How does a small helical protein grip a surface where oily and charged side chains lie side by side? That is the problem posed by this site on a DUF234 domain-containing protein from Nitratiruptor. Covering its leucines and aromatic rings can pay, but taking water away from the nearby charges has a cost.

Target sequence: MEFILLDLDNFVSLTFEELSNELLKEKFPQAISSGSYWDRKIELDILLELPDGEIIVGECKWKNSKICKKTLTSLQKKAVVSNIEPTYYALFSKSSFSNELLKNKDPKILLFDLEDFKEWSQQKPYKKRQKTPYSFEF

Starting minibinder, 80 residues: SEEVKEEIQRIRREILVELLLLTDNLRTIARAYVRYMRENGVSPEERERWVRLLVEALAKKNPEKARKFKKYAEEALREQ

The two are predicted to dock like this:
């Protein structure tokens, strides 16, 4: 009998992208679409479309290493290549972000780590007011 | 060997437990997990066993989530 070794790394990575999409839609409930994007030139883990034609693009990393500025720069370059001018660039990390990214004050840069996912999953019953997590800093 | 394969799967289950602790979207993940096992050729008997083992691992960390996940995973197993 042949035993099947299930490779969960790919499953977890794809599922993290789905959860990241759901978290992003929670933060932007007016979104009209959200999902992966690809064209002839690029692939994006997340493209979220807002009613006024504004775009959020995102990159998800399920890794133990911190996301560094290179990941952000690559995401920004992809948007330029496909003539997308995003309102926000969203990064989703299993671990954390480099100090350079954490110190970045650009309001277009949105950083989500595991604590943001845990807070989302543990939201308290008194969330009757619409609340934006402080990490957004709108 | 058989022992090595079981240890690899145990380690992989711990990664999946980390994912399940992130969110309350347990039904979505349960359905995706069962579908993923089916698409990768896991037999129905082994799907049931792997769900049972995952529920046991999750229960060590969060019994309430384990009960919810078990319900949704059993639903997904029946839909095959």
């Amino acid at each position: 009998m042949e035993f099947i070794l299930l490779d969960l790394d790919n499953f977890v990575s794809l599922t993290f992208e789905e959860l990241s999409n759901e978290l992003l839609k929670e933060k932007f409930p007016q979104a009209i679409s959200s999902g992966s994007y690809w064209d002839r030139k690029i692939e994006l883990d997340i493209l979220l479309e807002l009613p006024d034609g504004e775009i959020i693009v995102g990159e998800c990393k399920w890794k133990n290493s911190k996301i560094c500025k290179k990941t952000l720069t690559s995401l920004q370059k992809k948007a330029v290549v496909s003539n997308i001018e995003p309102t926000y660039y969203a990064l989703f990390s299993k671990s954390s972000f480099s100090n350079e990214l954490l110190k970045n004050k650009d309001p277009k840069i949105l950083l989500f780590d595991l604590e943001d996912f845990k807070e989302w999953s543990q939201q308290k019953p008194y969330k009757k007011r619409q609340k934006t997590p402080y990490s957004f800093e709108f | 060997s058989e022992e090595v394969k079981e240890e690899i799967q145990r380690i992989r289950r711990e990664i999946l437990v980390e994912l399940l602790l992130l969110t309350d979207n347990l039904r979505t993940i349960a359905r995706a997990y069962v579908r993923y096992m089916r698409e990768n050729g896991v037999s129905p008997e082994e799907r049931e066993r792997w769900v049972r083992l995952l529920v046991e691992a999750l229960a060590k960390k969060n019994p309430e989530k384990a009960r919810k996940f078990k319900k949704y995973a059993e639903e997904a197993l029946r839909e095959q």

All structures and binding effects here are computed predictions, and none comes from an experiment. Each trial is compared with the parent sequence, the best design up to that point.

## Trial 1

Binder K5 touches target F3 and L5, while binder I29 rests on target T15. What do K5F and I29N do?

They are predicted to weaken binding, so the parent sequence stays. No reliable pose emerges to show which change is responsible.

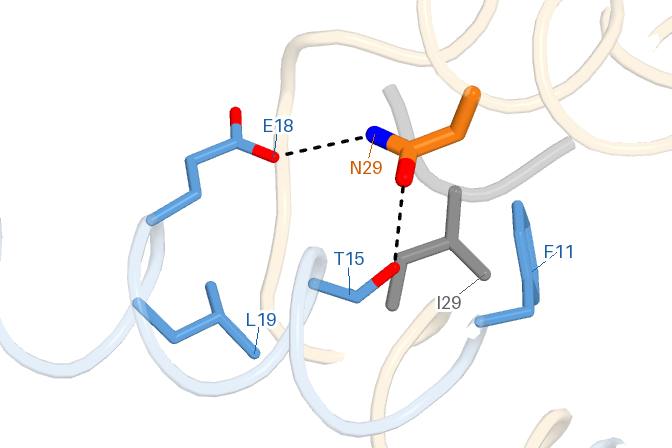
I29N near target F11, T15, E18 and L19, with the old side chain gray, the new one orange and target residues blue. Here and below, any dashes link polar atoms that lie close in one sampled model; a bond that most other predictions lack is treated as absent in the text.

## Trial 2

In the binder's first helix, L22 meets target F16, W62, L114, F117 and S121; in its second, A32 touches target F11. How do L22Y and A32D fare?

The pair is predicted to strengthen binding and is kept. Y22 lies against target L114 and K118, and binder Q9 gains a hydrogen bond to the target L6 backbone. D32 still touches target F11 but approaches the like charge of target E18, so the contacts offer no clear explanation.

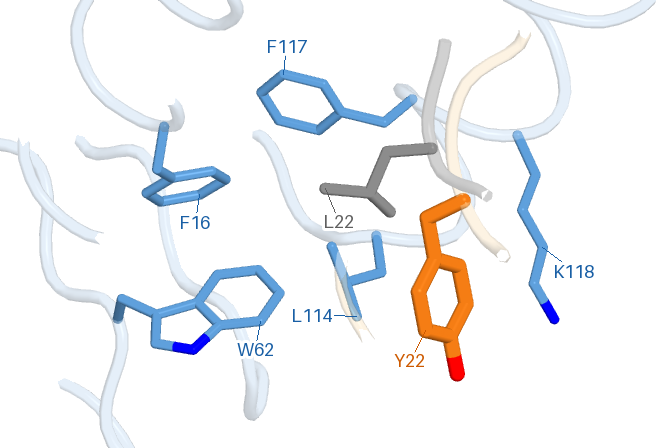
L22Y among target F16, W62, L114, F117 and K118.

## Trial 3

Binder T23, in the loop after the first helix, only grazes target L19 and S121. What follows from T23M?

This change is predicted to strengthen binding greatly and joins the parent sequence. Methionine reaches target F16, L19, W62 and F117. Its long, flexible side chain probably fills a hydrophobic pocket that short, polar threonine cannot.

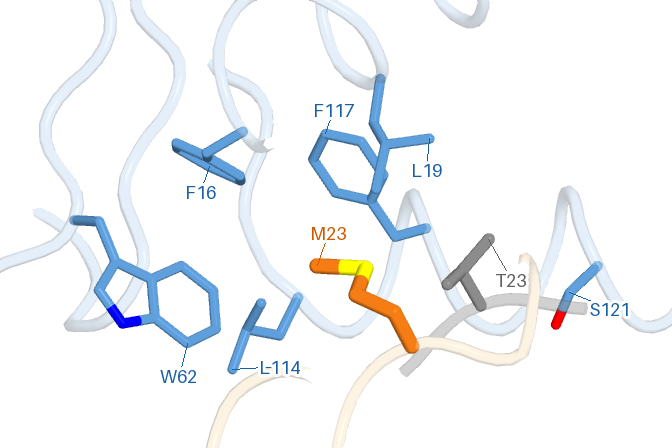
T23M with target F16, L19, W62 and F117.

## Trial 4

Binder R35, in the second helix, has no lasting contact with the target. Does R35H matter?

Predicted binding is about the same, and R35 stays. Histidine finds no steady partner either.

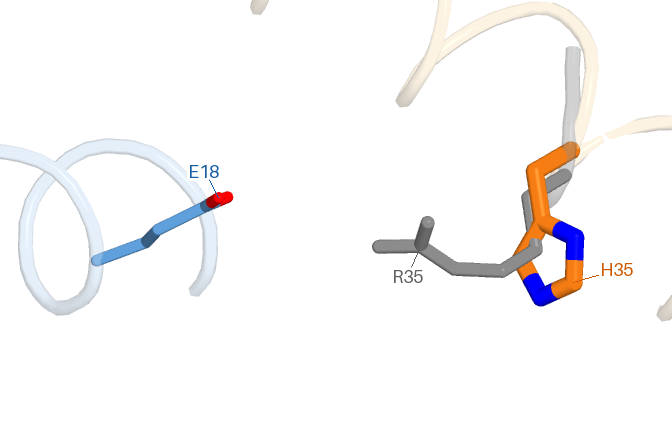
R35H and target E18.

## Trial 5

Binder Y33 touches target L8 and F11, N40 touches target L6, and G41 brushes target I4. What happens with Y33V, N40R and G41I?

They are predicted to weaken binding sharply and are dropped. The pose is uncertain. Losing an aromatic ring or a flexible loop glycine could hurt, but the effects cannot be separated.

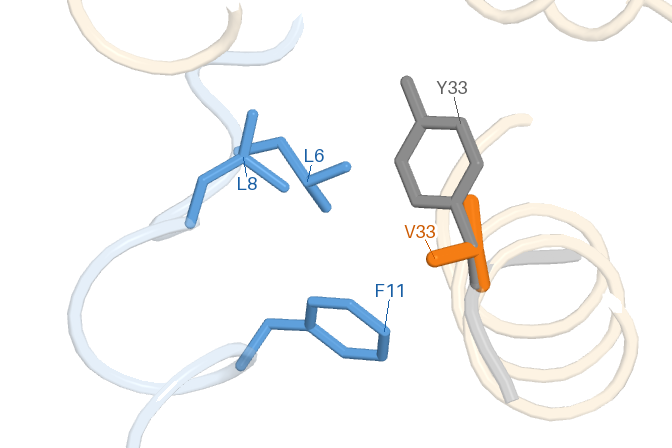
Y33V laid onto the earlier pose, near target L6, L8 and F11.

## Trial 6

What about R35K, which keeps the positive charge at a binder position with no steady target partner?

It leaves predicted binding essentially unchanged and is not adopted. Lysine also makes no lasting contact, suggesting that this position contributes little.

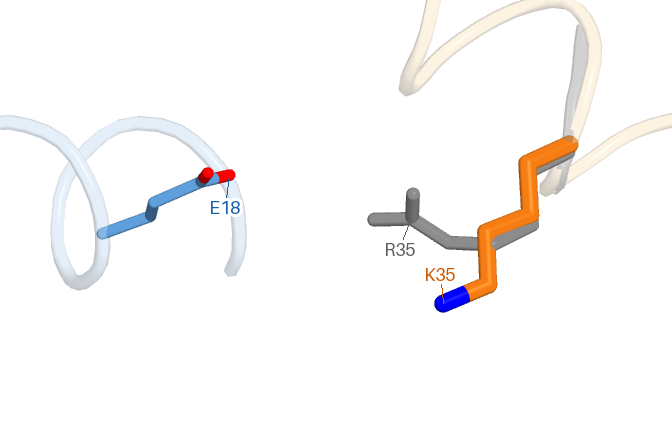
R35K and target E18.

## Trial 7

Binder Y22 now leans on target W62 and L114, while M37 skims target L6. How do Y22I and M37I compare?

The pair is predicted to weaken binding greatly and is set aside, with no dependable pose. Isoleucine branches close to the backbone and may fit poorly in either helix.

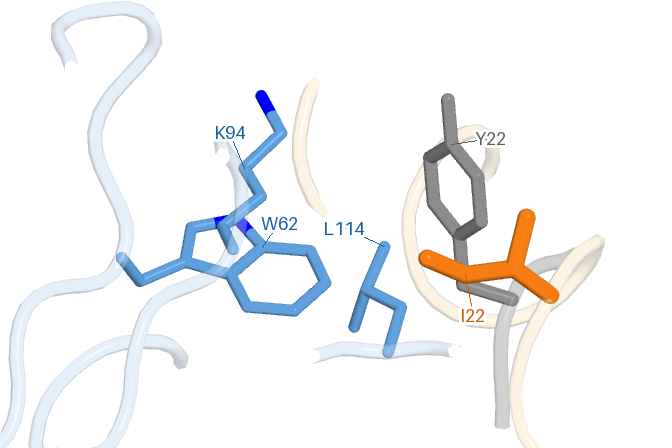
Y22I laid onto the earlier pose, near target W62, K94 and L114.

## Trial 8

Binder Y22 touches target W62 and L114, and binder loop residue N25 touches target L19. Do Y22R and N25T shift the balance?

Predicted binding holds about level, so the parent sequence stands. Both new residues keep those partners and T25 adds target F138, although binder M23 loses target F16. Arginine's carbon chain may stand in for the ring.

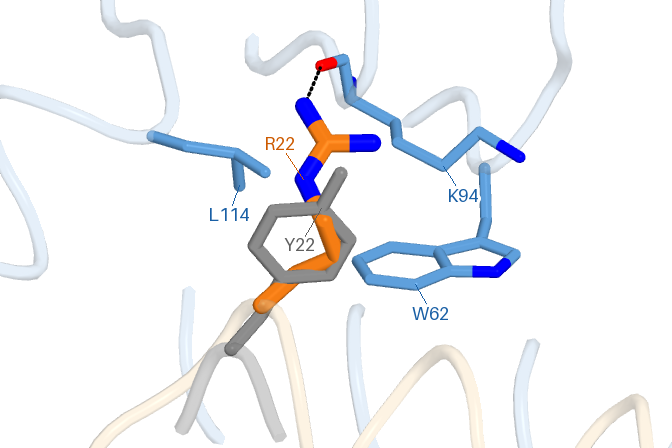
Y22R beside target W62, K94 and L114.

## Trial 9

Binder I15 sits against target V12, and Y33 against target L8 and F11. What comes of I15L and Y33F?

Little difference in binding is predicted, and neither is kept. L15 shifts to target D9, while F33 retains the ring's partners and adds target L6. The hydroxyl of binder Y33 therefore seems dispensable.

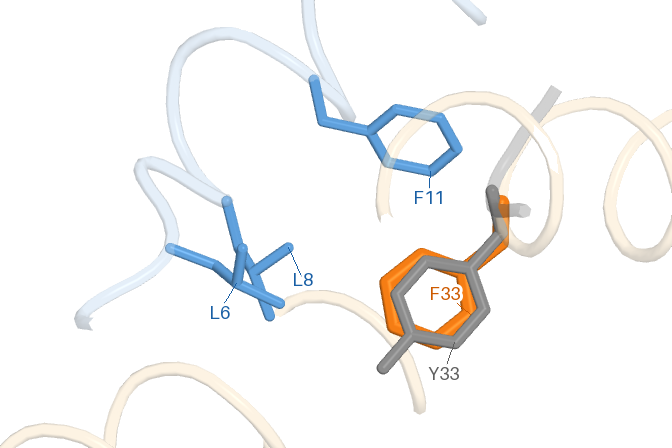
Y33F with target L6, L8 and F11.

## Trial 10

Binder Y36 lies on target L6 and F11 and hydrogen bonds to target N10 and the D7 backbone; binder I15 touches target V12. What do I15Q and Y36H bring?

Together they are predicted to weaken binding severely and are discarded. Q15 hydrogen bonds to target W62 and K94, but binder Y22 and M23 lose touch with that tryptophan. H36 lacks the bond to target N10. Either disturbance could account for the decline.

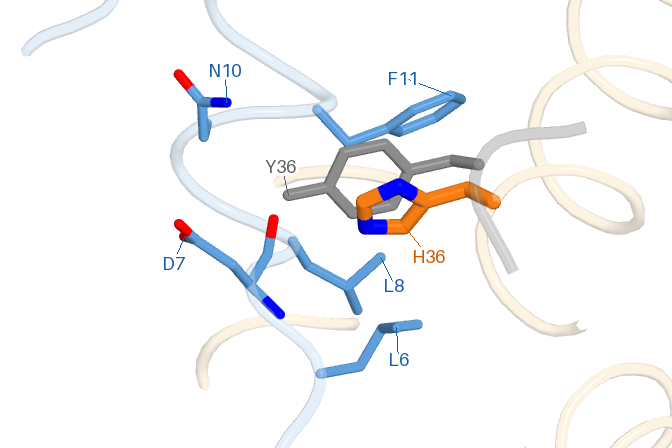
Y36H among target L6, D7, L8, N10 and F11.

## Trial 11

Binder K5 touches target F3 and L5, binder L19 meets target V12, T15 and W62, and Y36 covers target L6 and F11. How does the design respond to K5E, L19A and Y36I?

These changes are predicted to weaken binding greatly and are not retained. No trustworthy pose results, though shrinking well-packed side chains plausibly leaves gaps.

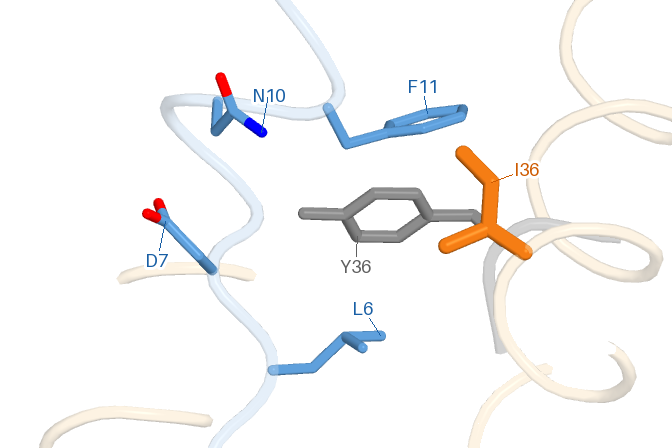
Y36I laid onto the earlier pose, near target L6, D7, N10 and F11.

## Trial 12

Binder L19 contacts target V12, T15 and W62, whereas binder loop residue S43 has no steady partner. What if L19A comes with only S43A?

This pair is also predicted to weaken binding sharply, gives no reliable pose and is dropped. Lost leucine packing is the likelier cause, although S43A could affect the binder's fold.

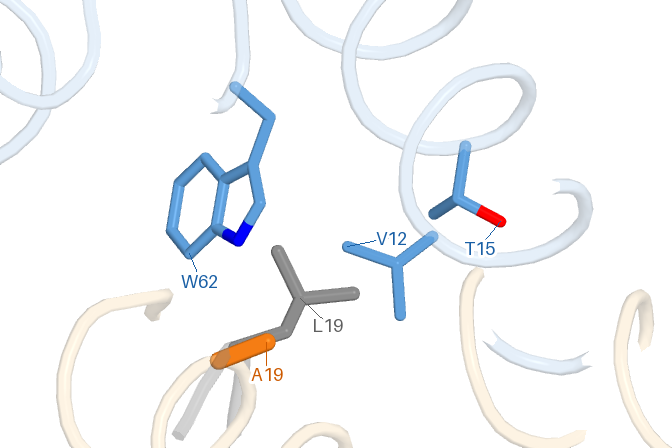
L19A laid onto the earlier pose, near target V12, T15 and W62.

## Trial 13

Binder E18 forms a salt bridge with target K94, D32 touches target F11, and Y36 hydrogen bonds to target D7 and N10. Where do E18Y, D32Y and Y36F lead?

They are predicted to weaken binding by a wide margin, so the parent sequence remains. The pose is unresolved, but removing the glutamate's charge and the tyrosine's hydroxyl may sacrifice useful polar bonds.

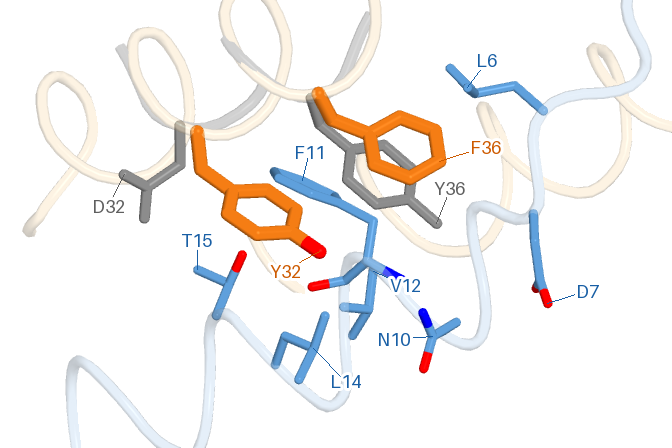
D32Y and Y36F laid onto the earlier pose, near target L6, D7, N10, F11 and T15.

## Trial 14

Binder D32 and Y36 both rest against target F11. What is the effect of D32Y with Y36I?

The combination is predicted to weaken binding greatly and is rejected. Without a dependable pose, crowding at binder position 32 and lost bonds at 36 are only possibilities.

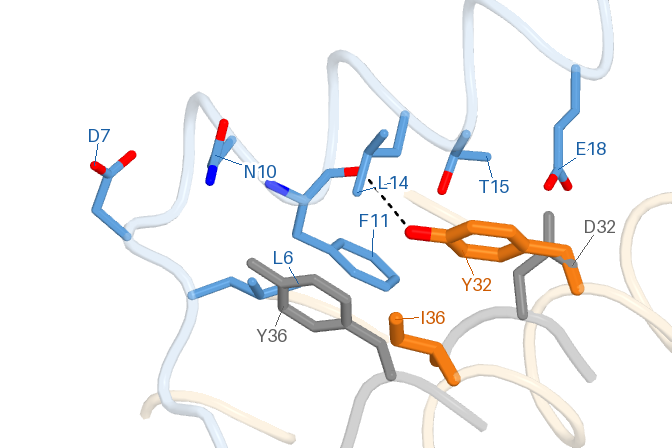
D32Y and Y36I near target L6, D7, N10, F11 and E18.

## Trial 15

Binder Y22 touches target W62 and L114, while T28, in the second helix, scarcely reaches target E18 and L19. How do Y22E and T28M turn out?

They are predicted to strengthen binding and are carried forward. E22 keeps the tyrosine's partners, and M28 settles against target E18 and L19. Methionine's reach may help, as may an acid near target K118, but neither is tested alone.

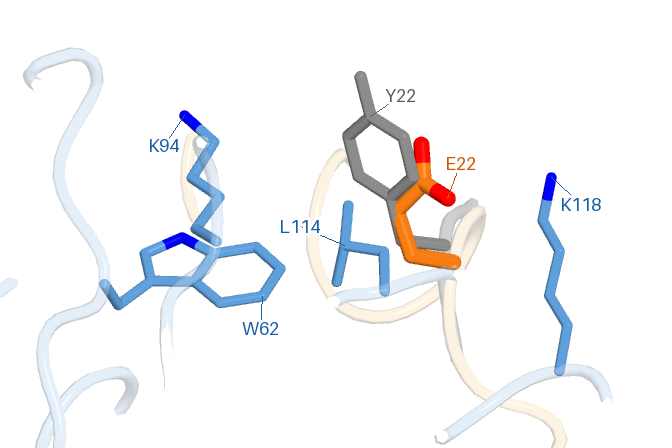
Y22E with target W62, K94, L114 and K118.

## Trial 16

Binder I15 touches target V12, N25 touches target L19 and W120, and D32 sits on target F11 near target E18. What results from I15R, N25Q and D32L?

The set is predicted to strengthen binding and enters the parent sequence. R15 forms a salt bridge with target D9, Q25 keeps the same partners, and L32 contacts target F11, T15 and E18. Adding an attraction while removing a repulsion probably suits this acidic stretch.

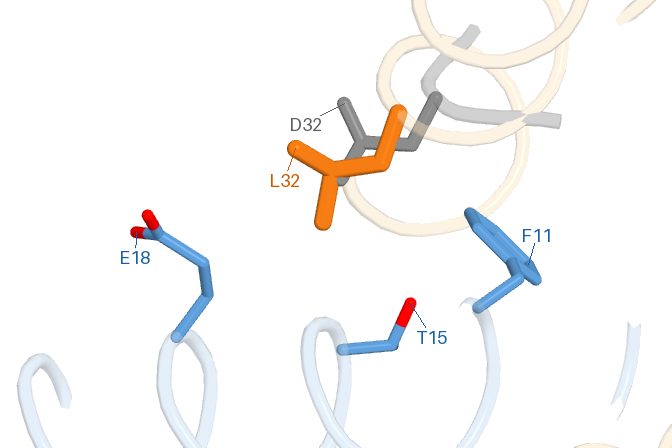
D32L beside target F11, T15 and E18.

## Trial 17

Binder L19 meets target V12, T15 and W62; L32 meets target F11, T15 and E18; and Y36 spans target L6, D7, N10 and F11. What do L19M, L32Q and Y36V do?

They are predicted to weaken binding and are left out. M19 adds target F16, but Q32 loses target E18 and V36 keeps only target F11. The missing tyrosine bonds may outweigh the added packing.

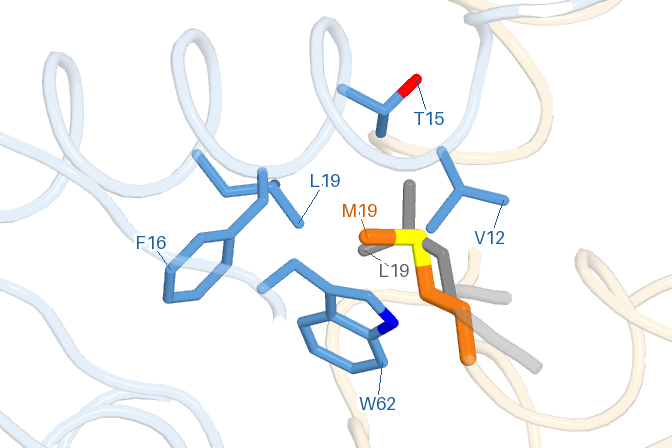
L19M among target V12, T15, F16, L19 and W62.

## Trial 18

Binder R12 bonds to target D9 and the L6 backbone, binder E22 pairs with target K118, and Y36 bonds to target D7 and N10. How do R12H, E22Y and Y36Q fare?

This variant is predicted to weaken binding, and the parent sequence is retained. H12 touches only target L8, Q36 only target F11, and Y22 lies on target W62, K94 and L114. The lost salt bridges and hydrogen bonds are a likely reason.

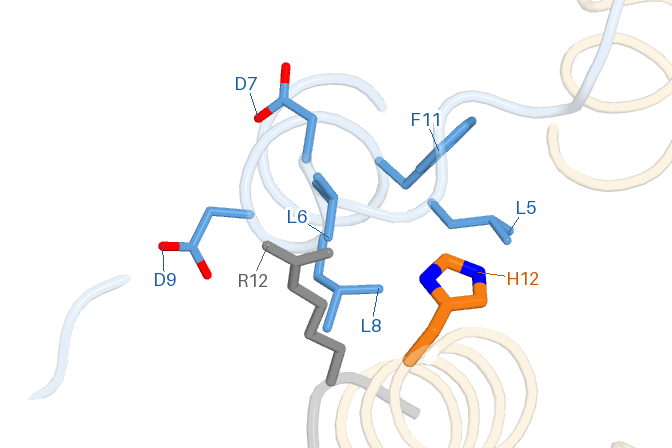
R12H near target L6, L8, D9 and F11.

## What the target wants

The best design overall carries I15R, L22E, T23M, N25Q, T28M and A32L. It is predicted to bind far more strongly than the start, with a confidently modelled interface.

Final sequence: SEEVKEEIQRIRRERLVELLLEMDQLRMIARLYVRYMRENGVSPEERERWVRLLVEALAKKNPEKARKFKKYAEEALREQ

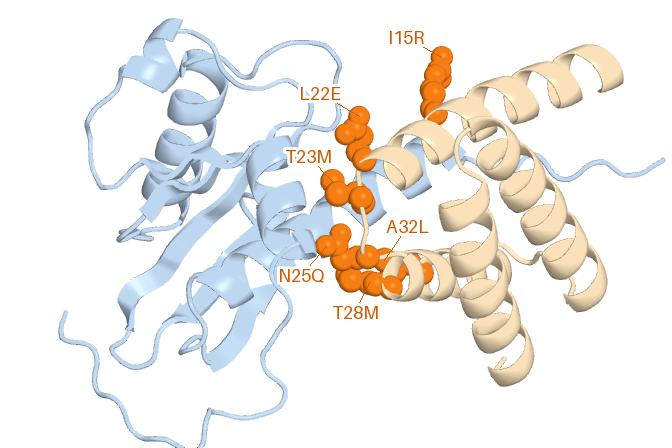
The final complex, with the target pale blue, the binder pale orange and side chains that differ from the start as orange spheres.

The predictions favor a hydrophobic center. The clearest case is binder M23, reaching target F16, L19, W62 and F117. Evidence from combined changes also supports leucine at binder position 19, an aromatic ring at 33, and nonpolar side chains at 28, 29 and 32 along the target helix bearing F11 and T15. At binder position 36 they favor tyrosine, which both packs and hydrogen bonds. Every variant replacing it ranks lower, though each has other changes too.

Around that center, the predictions favor complementary charges: binder R12 and R15 facing target D9, and binder E18 and E22 facing target K94 and K118, respectively. Binder position 22 accepts several kinds of side chain, and 35 seems indifferent to those tried. The combinations they disfavor include those that cut binder L19 to alanine, strip the ring from 33, replace Y36, put isoleucine at 22 and 37, or make 29 polar.